Scientist: The target is a HicB-like antitoxin of toxin-antitoxin system domain-containing protein, from a marine sediment metagenome.

Target sequence: MEIQTLSWAVYQDETTDGGTCFVCKDLDLDGCMGQGQTSEEAVADWVGARAEFLASMREDGISVSGYIDI

Starting minibinder: SKYMQQIIFITLIIQALQAGDIENAHIVVRAMLKYGLDKEALKQVAREEPELVQELLDALESPETQSKASEEQREAFNELTEYVKKVVEEVNN

The two are predicted to dock like this:
Amino acid sequence: MEIQTLSWAVYQDETTDGGTCFVCKDLDLDGCMGQGQTSEEAVADWVGARAEFLASMREDGISVSGYIDI
Amino acid sequence: SKYMQQIIFITLIIQALQAGDIENAHIVVRAMLKYGLDKEALKQVAREEPELVQELLDALESPETQSKASEEQREAFNELTEYVKKVVEEVNN
């Protein structure tokens, strides 16, 4: 099986009320991200979002070549 | 689908460990352990993508990974290793 490269970042951010959260952002799929109260939660949220985001792209006729397909 | 989520988690861990990025590997391993594990989906991954699963185990157990990791990080890596090995044993019986 050929492993495809995934580009992503997780970081701490500030909420609008002055609290903190964590964001996990897909660096290749604009608008595909996850968030949570911990880095782990943000990553897991992003994994679910990524699976659904690729399905949405295919439904809209946008190429998903080069990404892990769902 | 839980199947694809297992593939994504596994791929992220392999990529981070191969790049020597122990910190990000640790985050993803903890994310998988806490939120992402699905035993039946992982069994299906082990049946359909056994080479990917073996690559995960090799990366987690590699001397480079084990030597670079802190005690806390190694504990997480070893917890996932044991879980995955048990799944592989169940699939192979």

All the structures and binding outcomes we discuss are computed rather than measured.

How does the binder swap E55M change predicted binding?

Colleague: It leaves it about as is. Glu55, in binder helix 4, only grazes the target's Ile3, while methionine lies against both Met1 and Ile3. That greasy contact brings no clear gain, so the starting design remains the template, the best design so far.

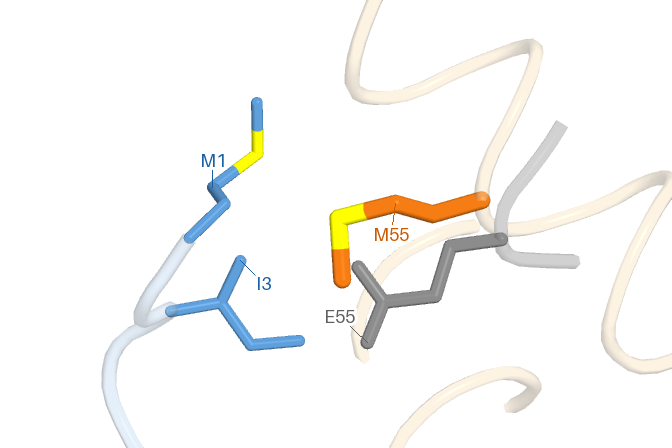
E55M near target Met1 and Ile3, with the old side chain gray, the new one orange and target residues blue. These views use one predicted model apiece and draw its polar contacts as dashes; some don't hold up in repeat predictions, and the text doesn't count them.

Scientist: Is the A31K mutant's predicted binding stronger or weaker?

Colleague: Much weaker, with no reliable bound arrangement. Ala31, in binder helix 2, fits against the target's Glu40 and Val43. Lysine might seem a good partner for that glutamate, but there is probably too little room for it. We keep alanine.

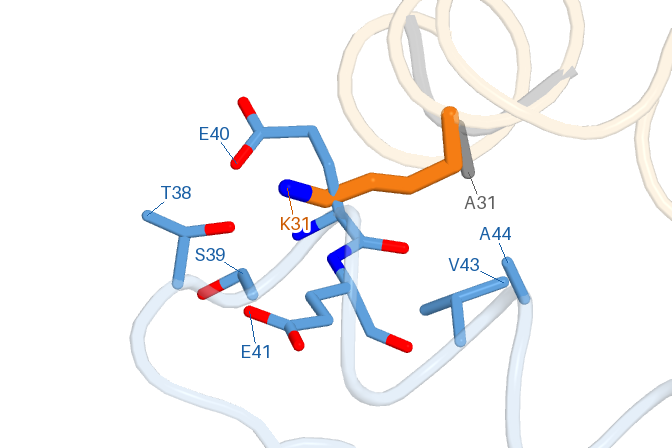
A31K laid onto the template's pose, near target Glu40, Val43 and Ala44.

Scientist: Is F9R a predicted upgrade or downgrade?

Colleague: A large downgrade, so it is dropped. Phe9, in binder helix 1, covers the target's Ala44 and Val47. With arginine the complex cannot be placed with confidence, perhaps because a flexible, charged side chain is a poor cover for that nonpolar patch.

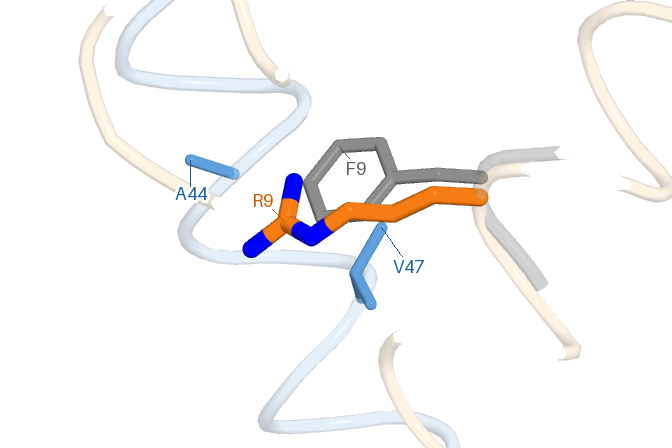
F9R beside target Ala44 and Val47.

Scientist: Is the I7V mutant likely to gain or lose affinity?

Colleague: Likely neither; predicted affinity holds. Ile7 in binder helix 1 just brushes the target's Ile68, and valine brushes Ile68 and Met1. So marginal a position apparently has little to lose with one carbon fewer. The template stands.

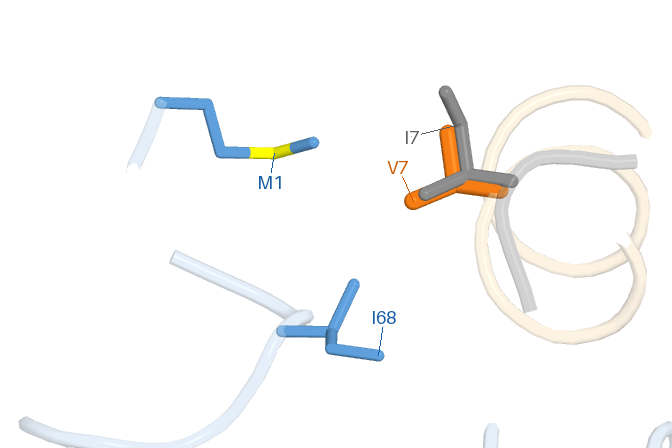
I7V with target Met1 and Ile68.

Scientist: Is E55Q harmful or helpful in the predictions?

Colleague: Neither, apparently. Glutamine removes the charge and rests more fully on the target's Ile3 than glutamate does. As with methionine, closer contact here makes little difference, and Glu55 stays.

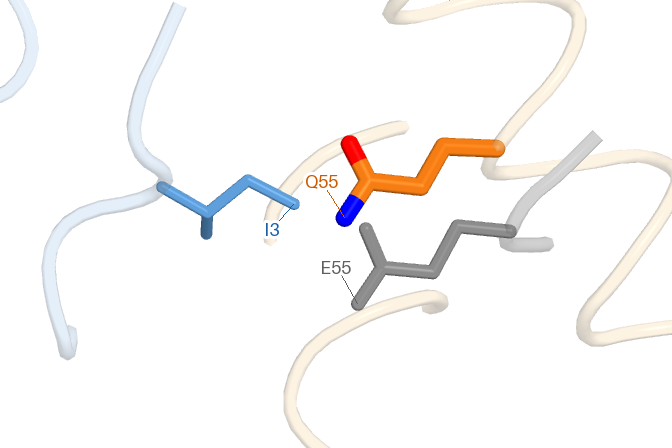
E55Q next to target Ile3.

Scientist: What does I7L/I8V/R30G do to modelled binding?

Colleague: It leaves it much the same. In binder helix 1, Leu7 leans more firmly on the target's Ile68, while shortening Ile8 to valine keeps target Val47 but gives up Ala51 and Ile68. In helix 2, glycine loses Arg30's salt bridge to target Glu40. Gains may offset losses, but the bridge looks dispensable in this combination. None of these swaps is kept.

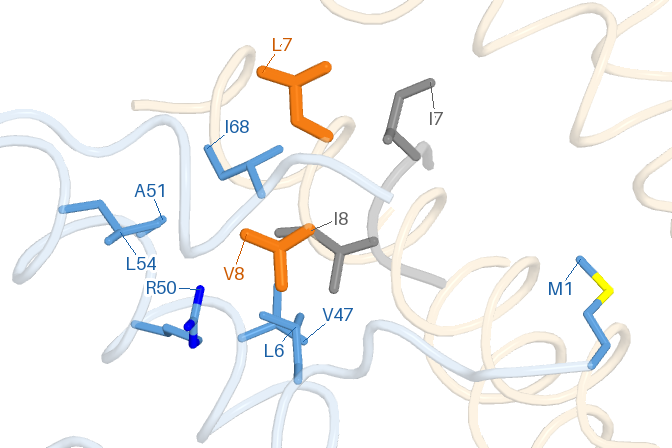
I8V and I7L among target residues including Val47, Ala51 and Ile68.

Scientist: Stronger or weaker predicted binding for I8D/Q15E/Y35A?

Colleague: Far weaker, with no dependable docking, so the template is unchanged. Aspartate puts a charge where binder Ile8 meets the target's Val47, Ala51 and Ile68. Glutamate cannot donate a hydrogen bond as binder Gln15 can, and that residue bonds to the target backbone at Gln4 and Leu6. Alanine removes the binder's Tyr35 ring from target Glu40, Glu41 and Ala44. Any of these could be responsible.

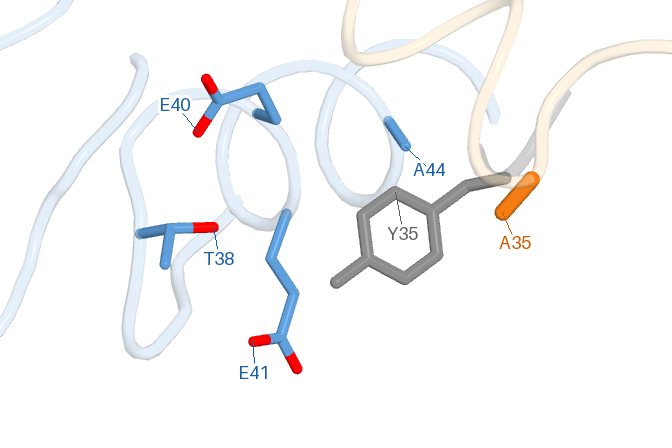
Y35A laid onto the template's pose, near target Glu40, Glu41 and Ala44.

Scientist: And Y35H/E49M/L52F, an upgrade or a downgrade?

Colleague: Neither; a predicted sideways move, which we don't keep. His35 meets the same target residues as tyrosine, suggesting that a smaller ring can serve. In a binder loop, Met49 loses the contact Glu49 has with target Met1, while Phe52 in helix 4 adds Met1 to leucine's contact with Ile3. Binder Ile27 also slips off target Ser39.

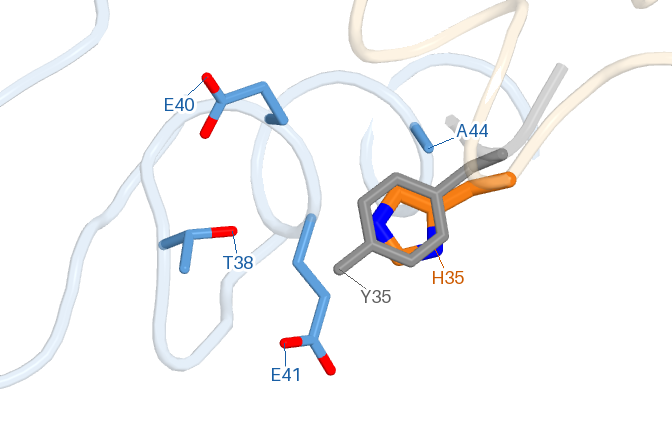
Y35H against target Glu40, Glu41 and Ala44.

Scientist: Would you expect I8L/Q15D/A31R to gain or lose affinity?

Colleague: It is predicted to lose a great deal, and no trustworthy complex emerges. Leucine changes the shape that faces target Val47, and aspartate replaces the amide bonded to the target's backbone. Arginine crowds the spot by target Glu40 and Val43, echoing A31K, although this mutant cannot single it out. We leave all three behind.

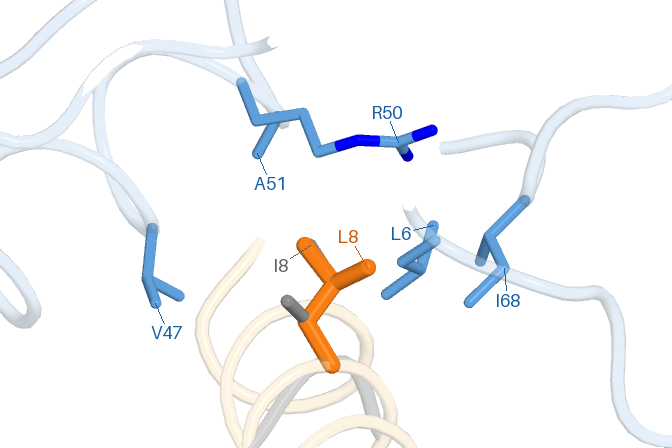
I8L laid onto the template's pose, near target Val47, Ala51 and Ile68.

Scientist: Do the predictions make L12V harmful or helpful?

Colleague: Helpful, apparently. Leu12 in binder helix 1 nestles among the target's Leu6, Trp8 and Trp46, and valine keeps all those partners. Binder Val28 now reaches target Val43 as well. The shorter hydrophobic side chain may let the surfaces settle closer together. This mutant becomes the template.

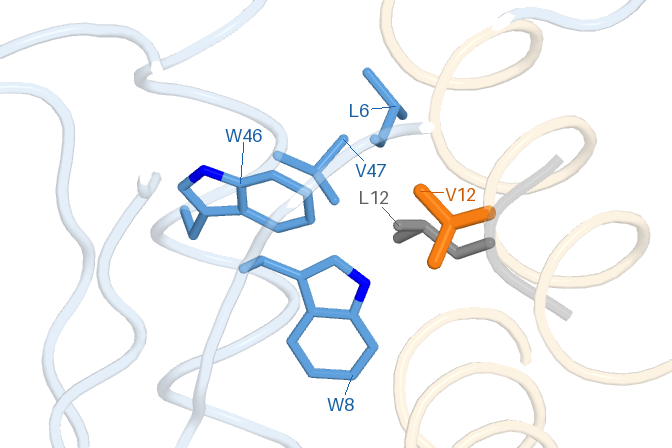
L12V among target Leu6, Trp8, Trp46 and Val47.

Scientist: How does I27H affect computed binding?

Colleague: It erodes it. Ile27 in binder helix 2 sits against the target's Ser39, whereas histidine only skims Ser39 and Glu40. The flat, polar ring probably fits less snugly than the branched hydrocarbon, so isoleucine stays.

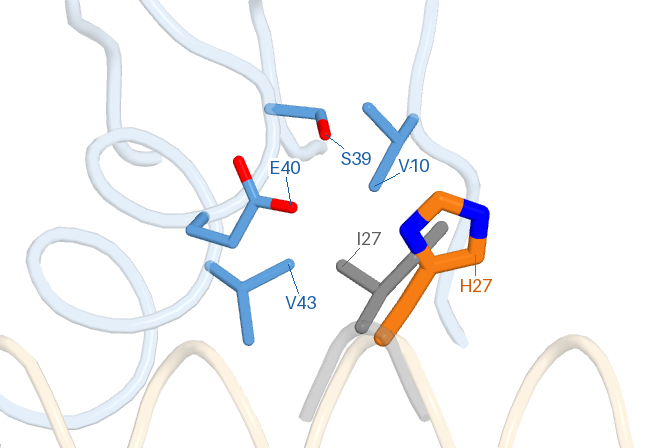
I27H near target Ser39 and Glu40.

Scientist: Is binding predicted to be stronger or weaker with Q15N?

Colleague: Stronger. In the template, binder Gln15 rests on the target's Thr5 and hydrogen-bonds to the backbone of Leu6. Asparagine keeps the amide on a shorter arm, yet makes only faint contact with Gln4 and Leu6, so the contacts don't explain the gain. Asn15 joins Val12 in the template.

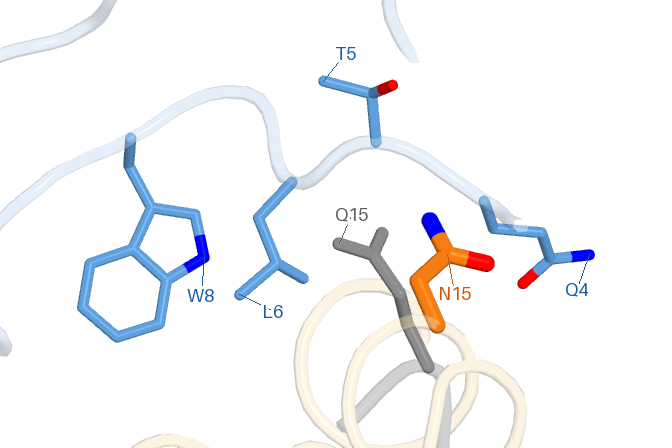
Q15N alongside target Gln4, Thr5 and Leu6.

Scientist: Does F9Y/N15Y/R30Q come out as an upgrade or a downgrade?

Colleague: A large predicted downgrade. Binder Tyr9 keeps target Val47 but loses Ala44. Tyr15 puts a bulky ring in place of the small amide and scarcely reaches target Leu6. Gln30 still lies against target Glu40, without the salt bridge. The ring at 15 is a plausible culprit, but these swaps arrive together, and the mutant is set aside.

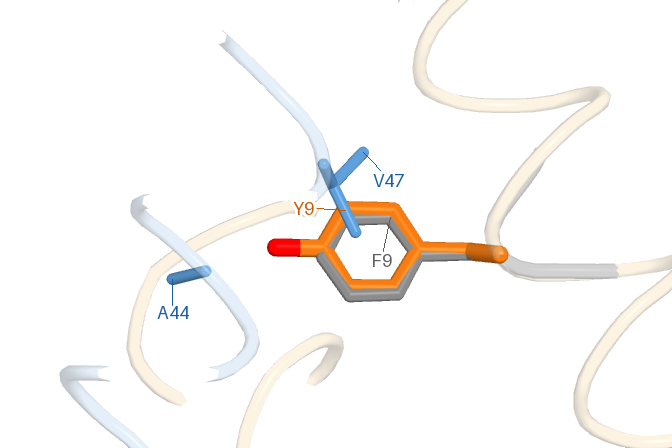
F9Y by target Ala44 and Val47.

Scientist: Is Q5E/F9Y/E55M likely to gain or lose affinity?

Colleague: Likely to gain, by the prediction. Glu5 in binder helix 1 rests on target Val47 and Gly48, as glutamine does, and Tyr9 again keeps Val47 while losing Ala44. Met55 reaches target Met1 and Ile3, where the template's glutamate has no lasting contact. Elsewhere, binder Ile14 meets target Ile3, and Asn15 gains contact with target Thr5 and a hydrogen bond to the Leu6 backbone.

No single swap can take the credit, and E55M alone is neutral on the starting design. Still, Tyr9 is evidently acceptable here, which points toward the other swaps in the previous mutant. All three enter the template.

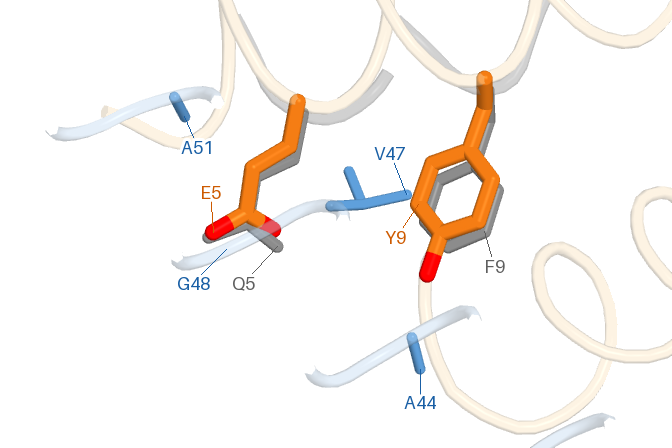
Q5E and F9Y facing target Ala44, Val47, Gly48 and Ala51.

Scientist: Is E51D harmful or helpful?

Colleague: Neither, going by the prediction. In binder helix 4, aspartate keeps the charge and sits more closely against the target's Met1 than Glu51 does, while binder Met4 loses touch with target Ala51. These small shifts leave the template as it is.

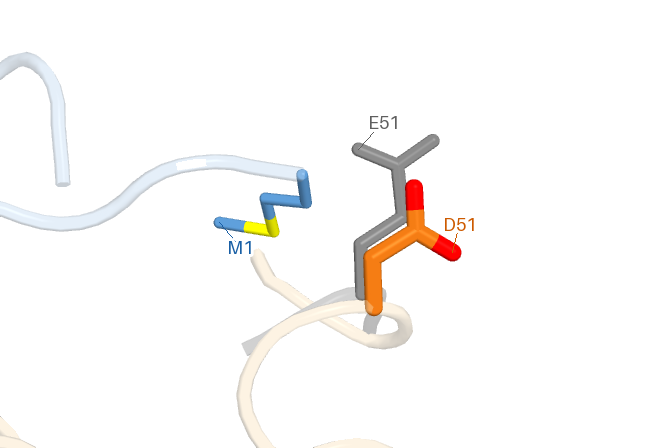
E51D beside target Met1.

Scientist: What happens to predicted binding with V12R/I27V/R30P?

Colleague: It erodes severely, leaving no convincing bound structure. Arginine brings bulk and charge into the hydrophobic pocket of target Leu6, Trp8 and Trp46. Valine shortens the side chain that meets target Ser39. Proline removes the salt bridge to target Glu40 and could distort binder helix 2. Their effects cannot be separated, and none is carried forward.

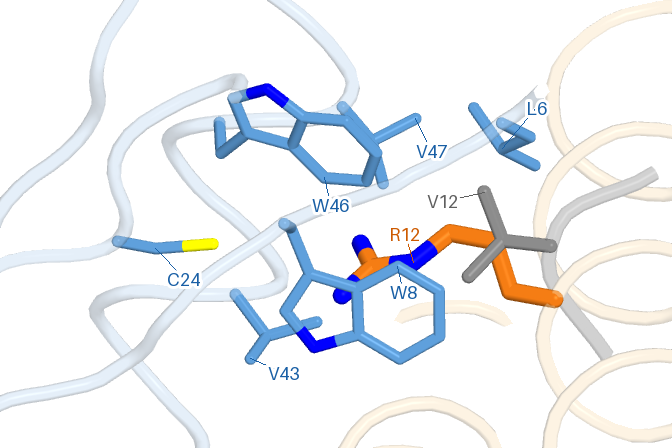
V12R among target residues including Leu6, Trp8 and Trp46.

Scientist: Is the R30M mutant's modelled binding stronger or weaker?

Colleague: Neither; about equal. Methionine lies along the target's Glu40 as arginine does, but cannot form the salt bridge. With the charge removed by a single swap, this is the clearest sign that the bridge adds little. The template keeps Arg30.

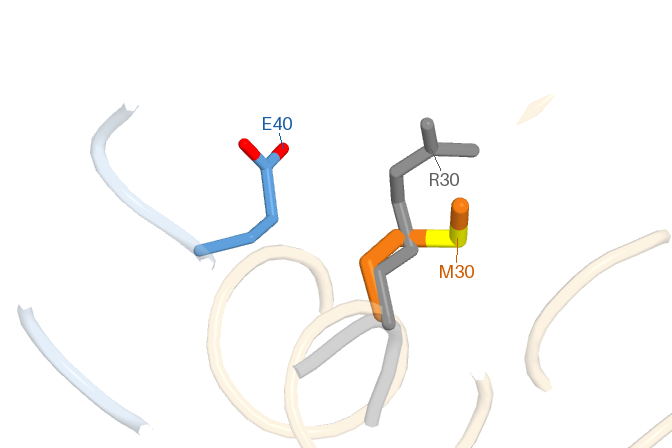
R30M against target Glu40.

Scientist: Is E49L an upgrade or a downgrade?

Colleague: Neither; a sideways move in the predictions. In this template, neither glutamate nor leucine at that binder loop position stays in contact with the target, so the added hydrophobic surface seems to have nothing to hold. Glu49 stays.

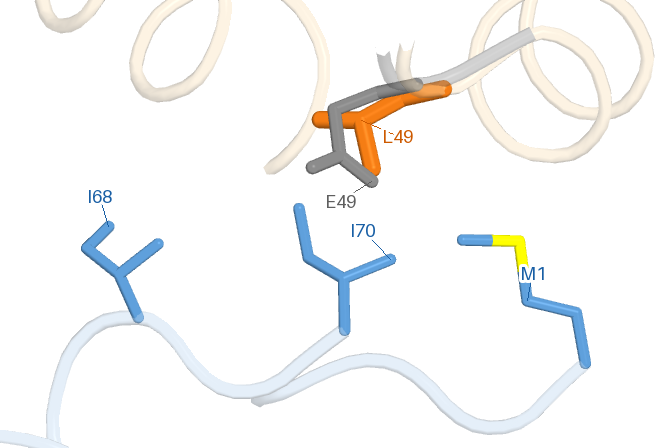
E49L with target Met1, Ile68 and Ile70.

Scientist: Which design is best overall?

Colleague: The current template, which carries Q5E/F9Y/L12V/Q15N/E55M. It is predicted to bind far better than the starting design, and its interface is modelled with confidence.

Its sequence is: SKYMEQIIYITVIINALQAGDIENAHIVVRAMLKYGLDKEALKQVAREEPELVQMLLDALESPETQSKASEEQREAFNELTEYVKKVVEEVNN

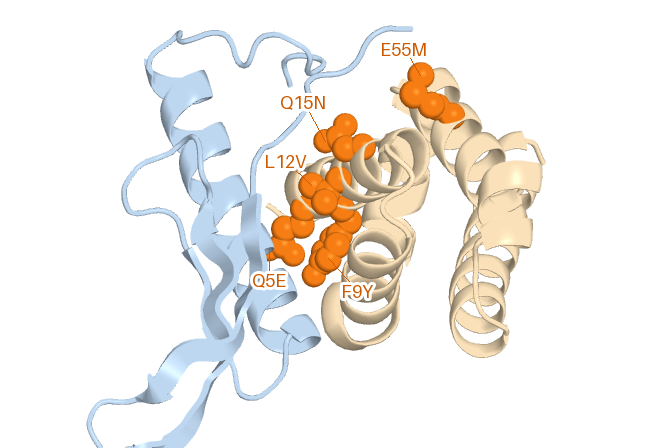
The whole final complex, with the target pale blue, the binder pale orange and side chains that differ from the start as orange spheres.

Scientist: So what does this target want from a binder?

Colleague: The predictions favor a close, largely hydrophobic fit from binder helices 1 and 2. At position 12, valine does better than leucine against the target's Leu6, Trp8 and Trp46. Target Val47 is covered by a branched hydrophobic residue at binder position 8 and an aromatic ring, phenylalanine or tyrosine, at 9. At 15 the preference is asparagine, which in the final design hydrogen-bonds to the target backbone at Gln4 and Leu6.

On helix 2, they favor isoleucine at 27 against target Ser39 and little alanine at 31 against Glu40 and Val43. A ring at 35 covers target Glu40, Glu41 and Ala44, though that position is never changed alone. Binder positions 7, 30, 49, 51 and 55 are more forgiving, and neither the salt bridge nor extra contact at the target's N-terminus is enough to matter much by itself.

Avoid arginine at 9, lysine at 31 and histidine at 27, each of which lowers predicted binding alone. Be wary too of charge at 8 or 12, acidic or bulky residues at 15, and proline at 30, although that evidence comes only from combined swaps.